Reading a nanobody interface on a DUF2513 protein

The target is a DUF2513 domain-containing protein from Hyphomicrobiales: MSTMDYHYQTMGRILSYLVEAGLSRVDFGGGDAMDIMTHRIGDEDDVLKTFADVLHWLNDEGLIRVRSIQEFDGGYAFNGVQLTSKGIAIIQAKPKDPELGESIEKKLAEPGDTDAAIYTKIGAFVGGAIAAGIQTLAG

The starting binder is a nanobody (VHH): QVQLVESGGGLVQAGGSLRLSCAASGSSGSPEYVGWYRQAPGKQRELVAAISKRDRIFYADSVKGRFTLSRDNAKNTVYLQMNSLKPEDTAVYYCNVYRGRFYWGQGTQVTVSS

The two are predicted to dock like this:
């Protein structure tokens, strides 16, 4: 798995948690990274770093807002994380990939476990939408 | 500071069982993550089983169905029950805890003789 694919999967998993929360503000720390990414084998520091890097990127690109960020030796806290209007627009847009269904939001709201490949496709969709600007969808 | 006390290792014949314990002390709360790892000589450390703060449990494919992870939150202790042990399970087993940062135990030797 490439580094970018791993980051895309991480992004999809974070978005799943945020979709469930809706507009509620959520706190993320290293324990949440381990909870969300428990399928990673062998490098806990890499899990912590990747999770934070993706959160920072989502924040810097304006898809989420964060009330405060605290970084300390071996850990961090992202407090009050919430999807922005830009973030909501992206997760509600209709993707071209039929495996992603009517929208990322609806795909992530389906009951049951989501495959790692679907999370990766979600991250790739989000990355592409940011690079091209938010897309309105022609069905 | 979190202090970890691992116990339960030892020598056992193939097909036998051991129960490992990881007790966390010196902290004001339950760990947000507990993982059991193992390292055989000359090999990289590998995750064996883990439990998240939401009680999601992971097992490596090599141990599924043989190892069972459980938690006693009142004692801040996590147990790894290891059944149907094989010689390839021989390793030093480490407890890893996340509580604001990672903490590692000193390790406990498990040796499975054929």
């Amino acid at each position: 798995m490439s580094t970018m694919d791993y980051h895309y999967q991480t992004m999809g998993r974070i978005l799943s948690y945020l979709v469930e929360a809706g507009l509620s503000r959520v706190d993320f720390g290293g324990g949440d990274a381990m909870d969300i990414m428990t399928h990673r084998i062998g490098d806990e520091d890499d899990v912590l770093k990747t999770f934070a890097d993706v959160l920072h990127w989502l924040n810097d690109e304006g898809l989420i807002r964060v009330r405060s960020i605290q970084e300390f030796d071996g850990g961090y806290a992202f407090n009050g994380v919430q999807l922005t209007s830009k973030g909501i627009a992206i997760i509600q847009a209709k993707p071209k990939d039929p495996e992603l269904g009517e929208s990322i939001e609806k795909k992530l709201a389906e009951p049951g476990d989501t495959d790692a490949a679907i999370y990766t496709k979600i991250g790739a969709f989000v990355g592409g939408a940011i690079a091209a600007g938010i897309q309105t969808l022609a069905g | 500071q979190v202090q970890l006390v691992e116990s339960g290792g030892g020598l056992v014949q193939a097909g036998g069982s051991l129960r490992l314990s990881c007790a966390a002390s010196g902290s004001s709360g339950s760990p947000e993550y507990v993982g059991w790892y193992r390292q055989a000589p000359g090999k990289q450390r590998e995750l064996v089983a883990a439990i998240s703060k939401r009680d999601r449990i992971f097992y490596a494919d090599s141990v599924k169905g043989r190892f069972t992870l459980s938690r006693d939150n009142a004692k801040n202790t996590v147990y790894l029950q290891m059944n149907s042990l094989k010689p390839e399970d021989t390793a030093v087993y480490y407890c890893n805890v996340y509580r604001g940062r990672f903490y590692w135990g000193q390790g406990t030797q498990v040796t499975v003789s054929s």

Residues are numbered sequentially along each chain, without an antibody numbering scheme. The target site includes a helical surface bearing Gly30, Gly31, Asp32, Met34 and Asp35, with Tyr17, Glu44 and Leu48 nearby, and a strand and loop segment from Phe72 to Tyr76. Initially the binder's CDR2 faces the helical aspartates, while CDR1 and CDR3 cover the glycines and nonpolar side chains.

All structures here are modelled, and every effect on binding is a computed judgement of the interface, not a measurement. Each step makes replacements in the binder and is compared with the template, the best design so far.

Step 1. With p.Tyr33Lys, p.Arg54Phe, p.Tyr98Lys and p.Gly100Gln, predicted binding is greatly reduced. In the template, Tyr33 rests on the target's Met34, Arg54 bonds to its Tyr17 and Asp35, and Tyr98 covers its Gly30, Gly31 and Leu48. The variant has no reliable placement. Losing aromatic surfaces along with a salt bridge is a plausible cause.

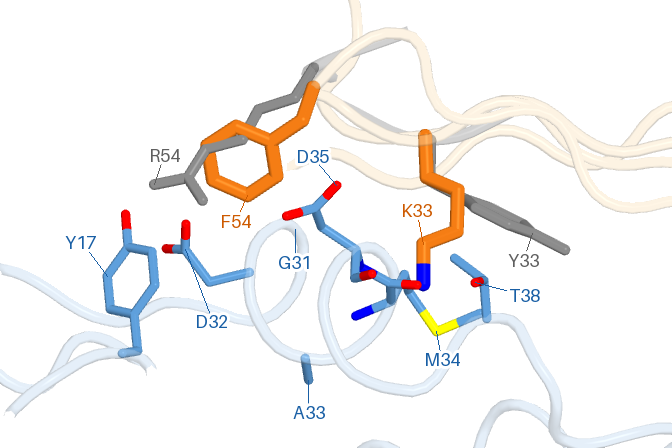
Binder replacements p.Arg54Phe and p.Tyr33Lys are overlaid on the template pose near Tyr17, Met34 and Asp35, with old side chains gray, new ones orange and target residues blue. Dashes in these pictures mark polar contacts in a single prediction; the text follows the consensus of the predictions, so the two can differ.

Step 2. The pair p.Glu32Leu and p.Arg54His gives a much poorer predicted binder, whose position is uncertain. Leucine cannot reproduce the hydrogen bond from Glu32 in CDR1 to the target's Gly31 backbone. Histidine, shorter than arginine and mostly neutral, is probably a weak partner for the target's Asp35.

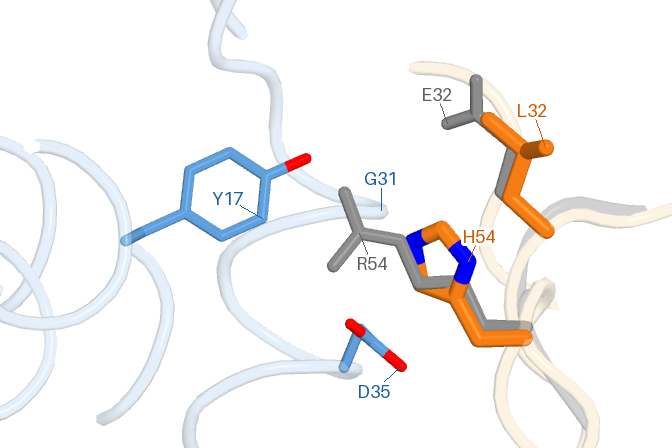
Replacements p.Arg54His and p.Glu32Leu are overlaid on the template pose near target Tyr17, Gly31 and Asp35.

Step 3. Combining p.Lys53Asn, p.Asn96His, p.Tyr98Ser and p.Gly100Trp is computed to be strongly unfavorable. No dependable complex emerges. Lys53 gives up the charge that pairs with the target's Asp32, Tyr98 loses its ring, and a bulky tryptophan replaces a glycine beside the target's loop. Any of these could contribute.

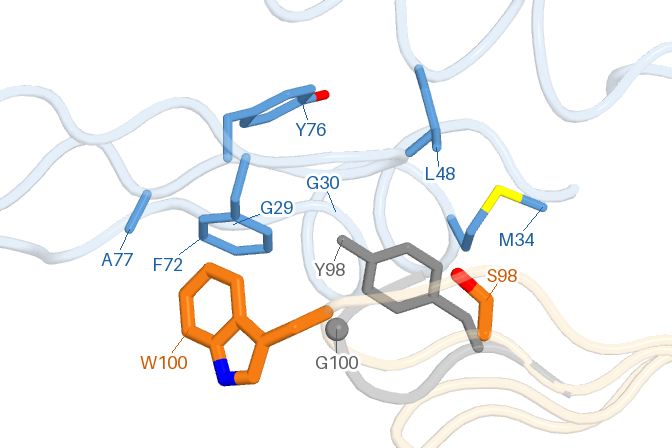
Replacements p.Tyr98Ser and p.Gly100Trp are overlaid on the template pose near target Gly30, Leu48 and Phe72.

Step 4. With p.Tyr33Trp and p.Gly100Ala, predicted binding is improved. Where tyrosine reaches only the target's Met34, the larger indole also spans Gly31 and Asp35. In CDR3, Gly100 only grazes the target, whereas Ala100 meets Phe72 and forms a backbone hydrogen bond with Gly75. Either gain could outweigh Arg54 losing its hold on Asp35. Both replacements enter the template.

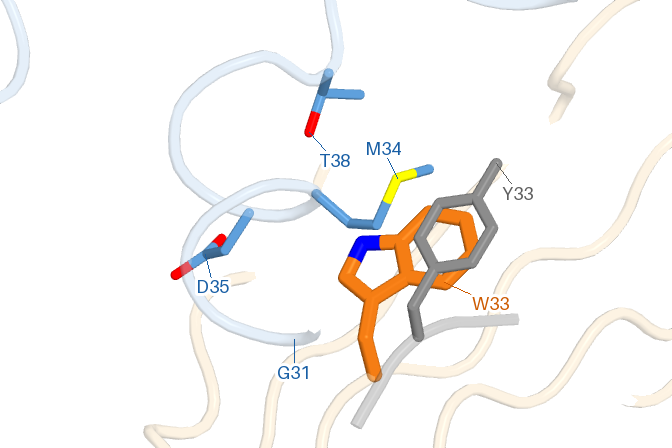
Replacement p.Tyr33Trp is shown with target Gly31, Met34, Asp35 and Thr38.

Step 5. The set p.Ser52Asp, p.Arg54Glu, p.Tyr98Met and p.Phe102Leu sharply reduces predicted binding, and the binder cannot be placed with confidence. In this template Ser52 hydrogen-bonds to the target's Asp35, and Arg54 pairs with its Asp32. Putting carboxylates opposite both aspartates probably causes repulsion, although the simultaneous loss of CDR3 rings may also matter.

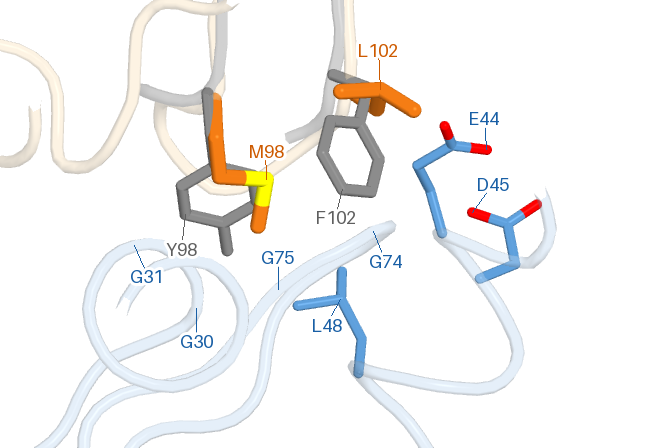
Replacements p.Tyr98Met and p.Phe102Leu are overlaid on the template pose near target Gly30, Gly31 and Leu48.

Step 6. Introducing p.Lys53Leu and p.Arg54Leu is computed to be highly unfavorable. Lys53 now only brushes the target's Asp32, while Arg54 makes a salt bridge to it. The double leucine variant finds no convincing orientation, which suggests that this acidic patch prefers positive charge to nonpolar bulk.

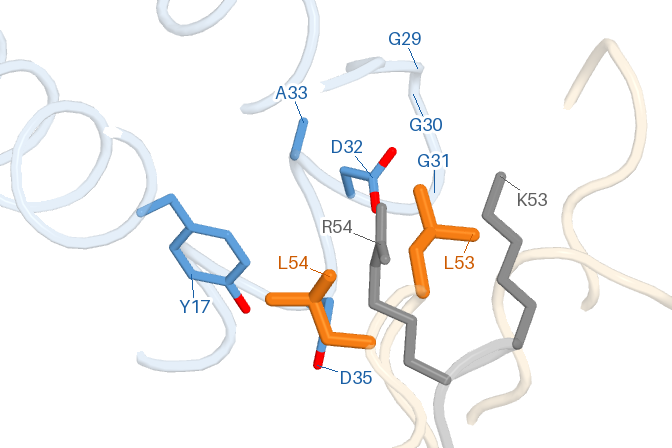
Replacements p.Arg54Leu and p.Lys53Leu are overlaid on the template pose near target Asp32 and Asp35.

Step 7. Together, p.Ser30Ile, p.Phe58Tyr, p.Ala100Gln and p.Phe102Leu make a better predicted binder. Tyr58 adds the target's His39 to the existing contact with Thr38. Gln100 keeps the backbone bond to Gly75 but not the Phe72 contact, and Leu102 covers Met34, Glu44 and Leu48 as phenylalanine does. Position 30 stays clear of the target. The binder's Ser52 loses its hydrogen bond, and its Leu47 leaves the target's Ile41. No single replacement can be credited, and all four are carried forward.

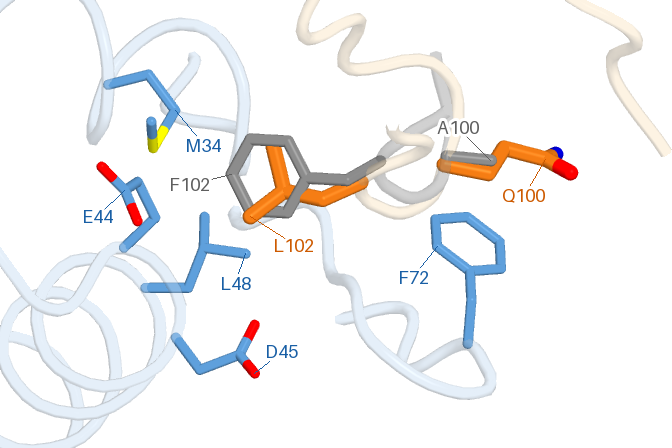
Replacements p.Phe102Leu and p.Ala100Gln are shown with target Met34, Glu44, Leu48 and Phe72.

Step 8. After p.Gln100Thr and p.Arg101Asn, predicted binding is much reduced. Asn101 still touches the target's Gly74 and gains a hydrogen bond to the Asp73 backbone, but Thr100 loses the bond to Gly75. The binder's unchanged Tyr98 also lets go of Gly75 and the Tyr76 backbone. The branched threonine may distort CDR3, though its effect is not isolated.

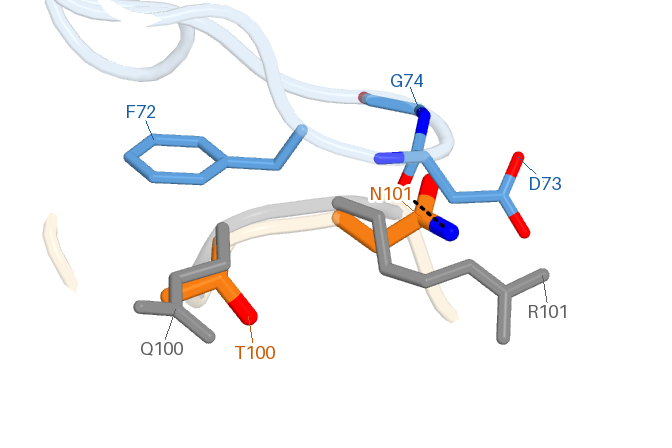
Replacements p.Gln100Thr and p.Arg101Asn are shown with target Phe72, Asp73 and Gly74.

Step 9. The variant carrying p.Arg56Lys and p.Tyr98His is a far poorer predicted binder, with no trustworthy binding geometry. Lysine keeps the charge with which Arg56 engages the target's Asp35, but may miss its hydrogen bond to Tyr17. Histidine is probably too short to cover the target's Gly30, Gly31 and Leu48 and also reach the Tyr76 backbone, as Tyr98 does.

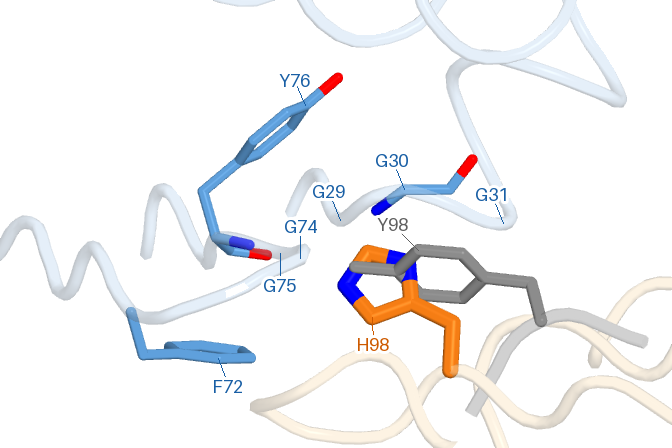
Replacement p.Tyr98His is shown with target Gly30, Gly31, Gly75 and Tyr76.

Step 10. Applying p.Ser52Thr and p.Arg101Pro greatly reduces predicted binding and leaves the complex ill-defined. Ser52 lies against the target's Asp35, where an extra methyl group might crowd it. Arg101 lies against the target's Gly74, and proline there may restrict the CDR3 backbone.

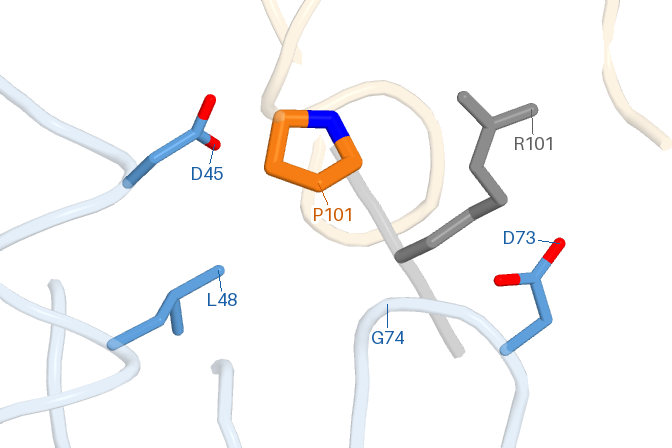
Replacement p.Arg101Pro is overlaid on the template pose near target Asp73 and Gly74.

Step 11. With p.Arg56His and p.Arg101Ser, predicted binding is essentially unchanged. His56 trades the salt bridge to the target's Asp35 for a hydrogen bond and gives up Tyr17, while Ser101 maintains contact with Gly74. Neither arginine appears essential here, given a suitable polar substitute. The template is retained.

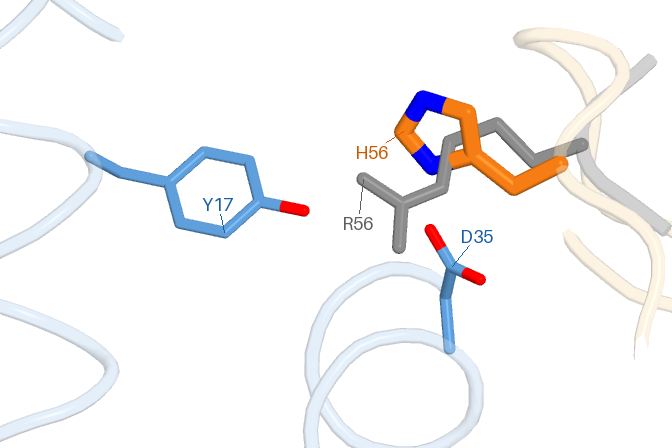
Replacement p.Arg56His is shown with target Tyr17 and Asp35.

Step 12. The combination of p.Arg56Tyr and p.Leu102Ala is computed to be strongly unfavorable, and its placement is unresolved. Tyrosine may fit beside the target's Asp35 less well than arginine or histidine. Alanine removes most of the side chain covering the target's Met34 and Leu48, probably leaving a gap.

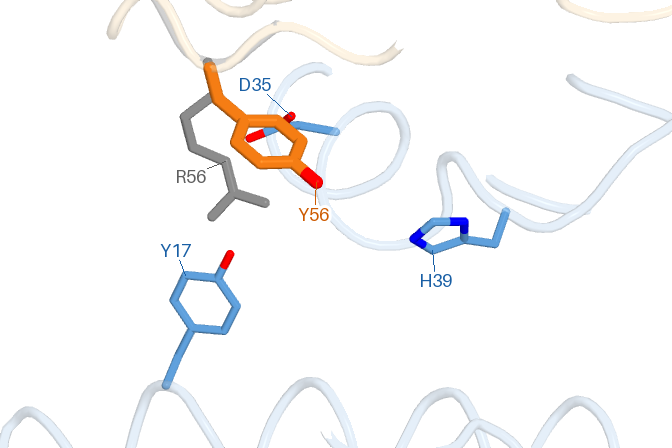
Replacement p.Arg56Tyr is overlaid on the template pose near target Tyr17, Asp35 and His39.

Step 13. A much poorer predicted binder results from p.Ser52Gly, p.Arg54Asn, p.Tyr98Lys and p.Leu102Phe. The model settles on no clear arrangement. Phe102 serves in earlier templates, so likelier causes are the lost contacts with the target's Asp35 and Asp32, or a charged lysine over its glycines and Leu48.

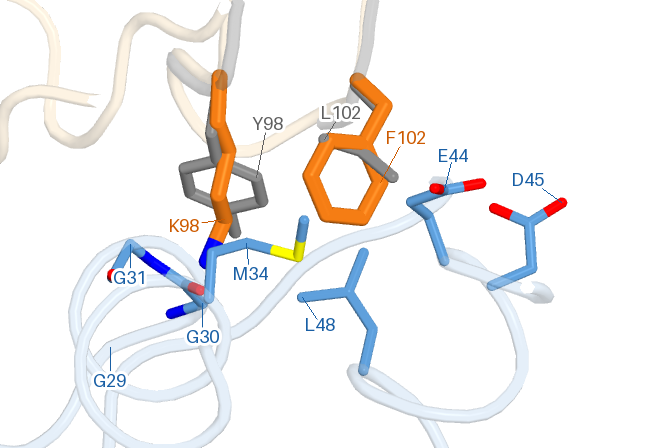
Replacements p.Tyr98Lys and p.Leu102Phe are overlaid on the template pose near target Gly31, Met34 and Leu48.

Step 14. With p.Trp33Gly, p.Arg54Trp, p.Arg101Asp and p.Leu102Glu, predicted binding falls steeply, and no credible complex forms. The indole over the target's Met34 disappears, as does the charge facing its Asp32. New carboxylates at positions 101 and 102 would lie near the target's Asp73 and Glu44, where repulsion is likely.

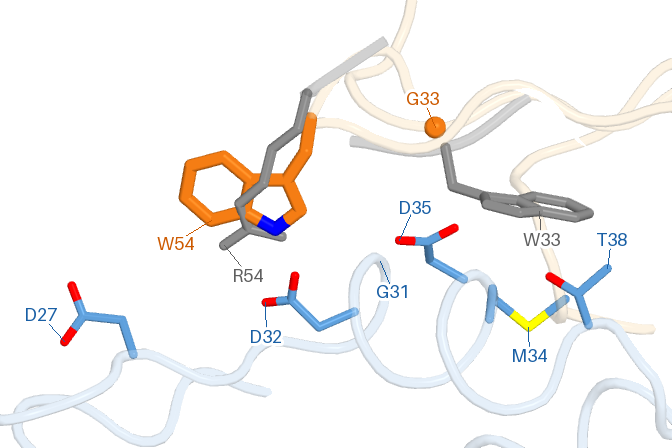
Replacements p.Arg54Trp and p.Trp33Gly are overlaid on the template pose near target Asp32, Met34 and Asp35.

Step 15. The pair p.Pro31Leu and p.Arg99Gln is computed to be favorable. Neither position touches the target consistently, before or after, and the binder's Glu32 loses contact with the target's Gly31. Contacts therefore do not explain the gain, though an effect on the shape of CDR1 or CDR3 is possible. Both replacements join the template.

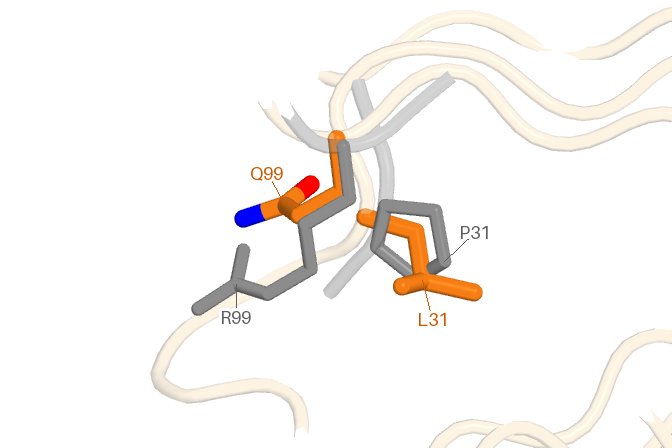
Replacements p.Pro31Leu and p.Arg99Gln are shown, with no target residue close enough to draw.

Step 16. Making p.Tyr58Gly and p.Tyr98Leu yields a far poorer predicted binder that lacks a well-defined position. Tyr58 has no lasting target contact in this template, although glycine might loosen the binder's own structure. Leu98 offers neither a flat ring for the target's glycines nor a hydroxyl for its Tyr76 backbone.

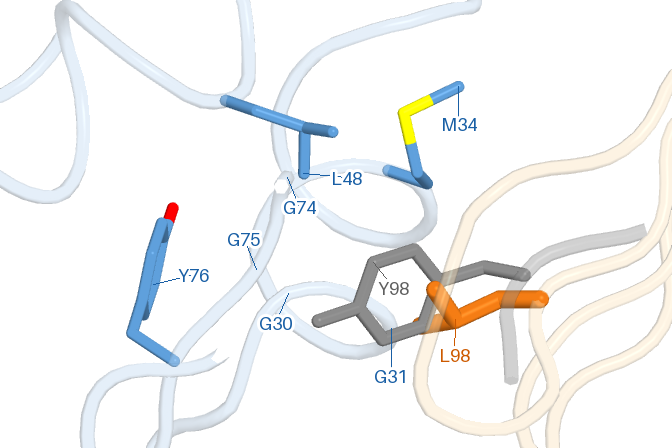
Replacement p.Tyr98Leu is overlaid on the template pose near target Gly30, Gly31, Leu48 and Tyr76.

Step 17. Under p.Tyr98Phe and p.Arg101Ala, predicted binding is greatly reduced. Phe98 still covers the target's Gly30, Gly31 and Leu48 and adds Met34, but loses Gly75 and the hydrogen bond to Tyr76. Ala101 keeps Gly74 but drops the salt bridge that Arg101 makes to Asp73 in this template. The binder's Leu47 gains contact with the target's Thr38. Since serine is tolerated at 101 in step 11, the missing tyrosine hydroxyl is the stronger suspect.

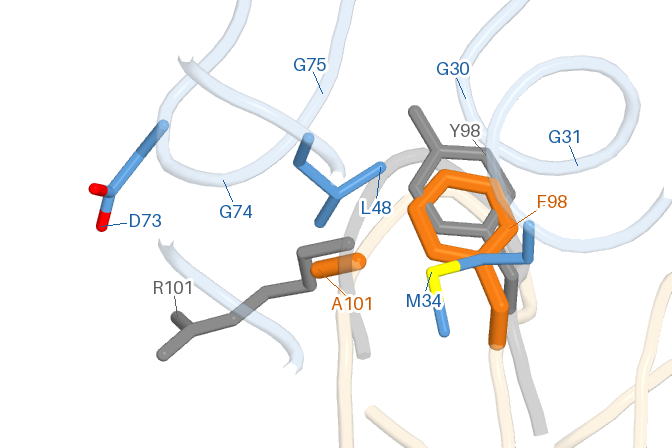
Replacements p.Tyr98Phe and p.Arg101Ala are shown with target Gly31, Leu48, Asp73 and Gly75.

Step 18. The replacements p.Ser52Asn and p.Arg56Trp are computed to be very unfavorable. Asn52 adds a hydrogen bond to the serine's contact with the target's Asp35. Trp56, however, abandons the salt bridge to that aspartate and finds no stable partner, a loss that the new bond apparently cannot offset.

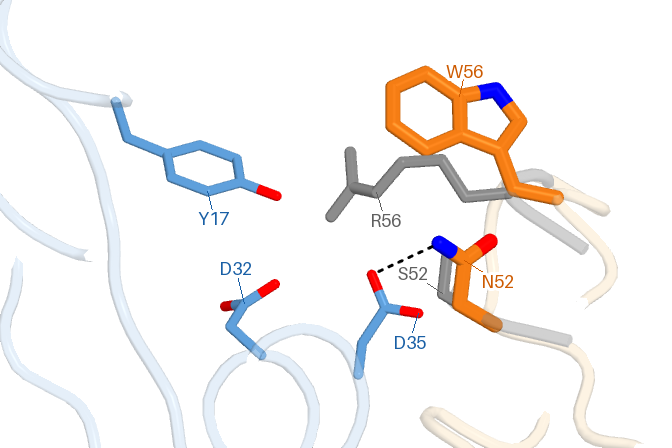
Replacements p.Arg56Trp and p.Ser52Asn are shown with target Tyr17, Asp32 and Asp35.

The best design overall is the template from step 15, a far better predicted binder than the start, with a confidently modelled interface: QVQLVESGGGLVQAGGSLRLSCAASGSSGILEWVGWYRQAPGKQRELVAAISKRDRIYYADSVKGRFTLSRDNAKNTVYLQMNSLKPEDTAVYYCNVYQQRLYWGQGTQVTVSS

It carries p.Ser30Ile, p.Pro31Leu, p.Tyr33Trp, p.Phe58Tyr, p.Arg99Gln, p.Gly100Gln and p.Phe102Leu.

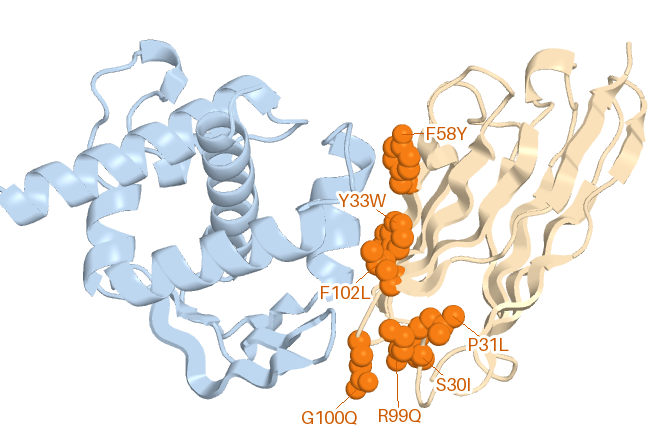
The whole final complex is shown with the target pale blue, the binder pale orange and side chains that differ from the start as orange spheres.

Because replacements always come in groups, the preferences at individual positions are inferences. Over the target's Gly30, Gly31, Met34 and Leu48, the predictions favor broad rings and nonpolar bulk: Trp33, Tyr98 and leucine or phenylalanine at 102. Tyr98 also bonds to the target's Tyr76 backbone, and every variant that replaces it fares much worse. Alanine or glutamine at 100 allows backbone pairing with the target's Gly75.

At the acidic residues, the predictions favor positive or suitably polar partners. These are Arg54 for the target's Asp32, a small Ser52 with arginine or histidine at 56 for Asp35, and arginine or serine at 101 beside Asp73. Framework Tyr37 and Arg45 meet the target's Glu44. The predictions argue against carboxylates opposite these acids, leucine or large aromatics at 54, large aromatics at 56, stripping the side chains from 33 or 102, and CDR3 changes that break its bonds to the target's backbone.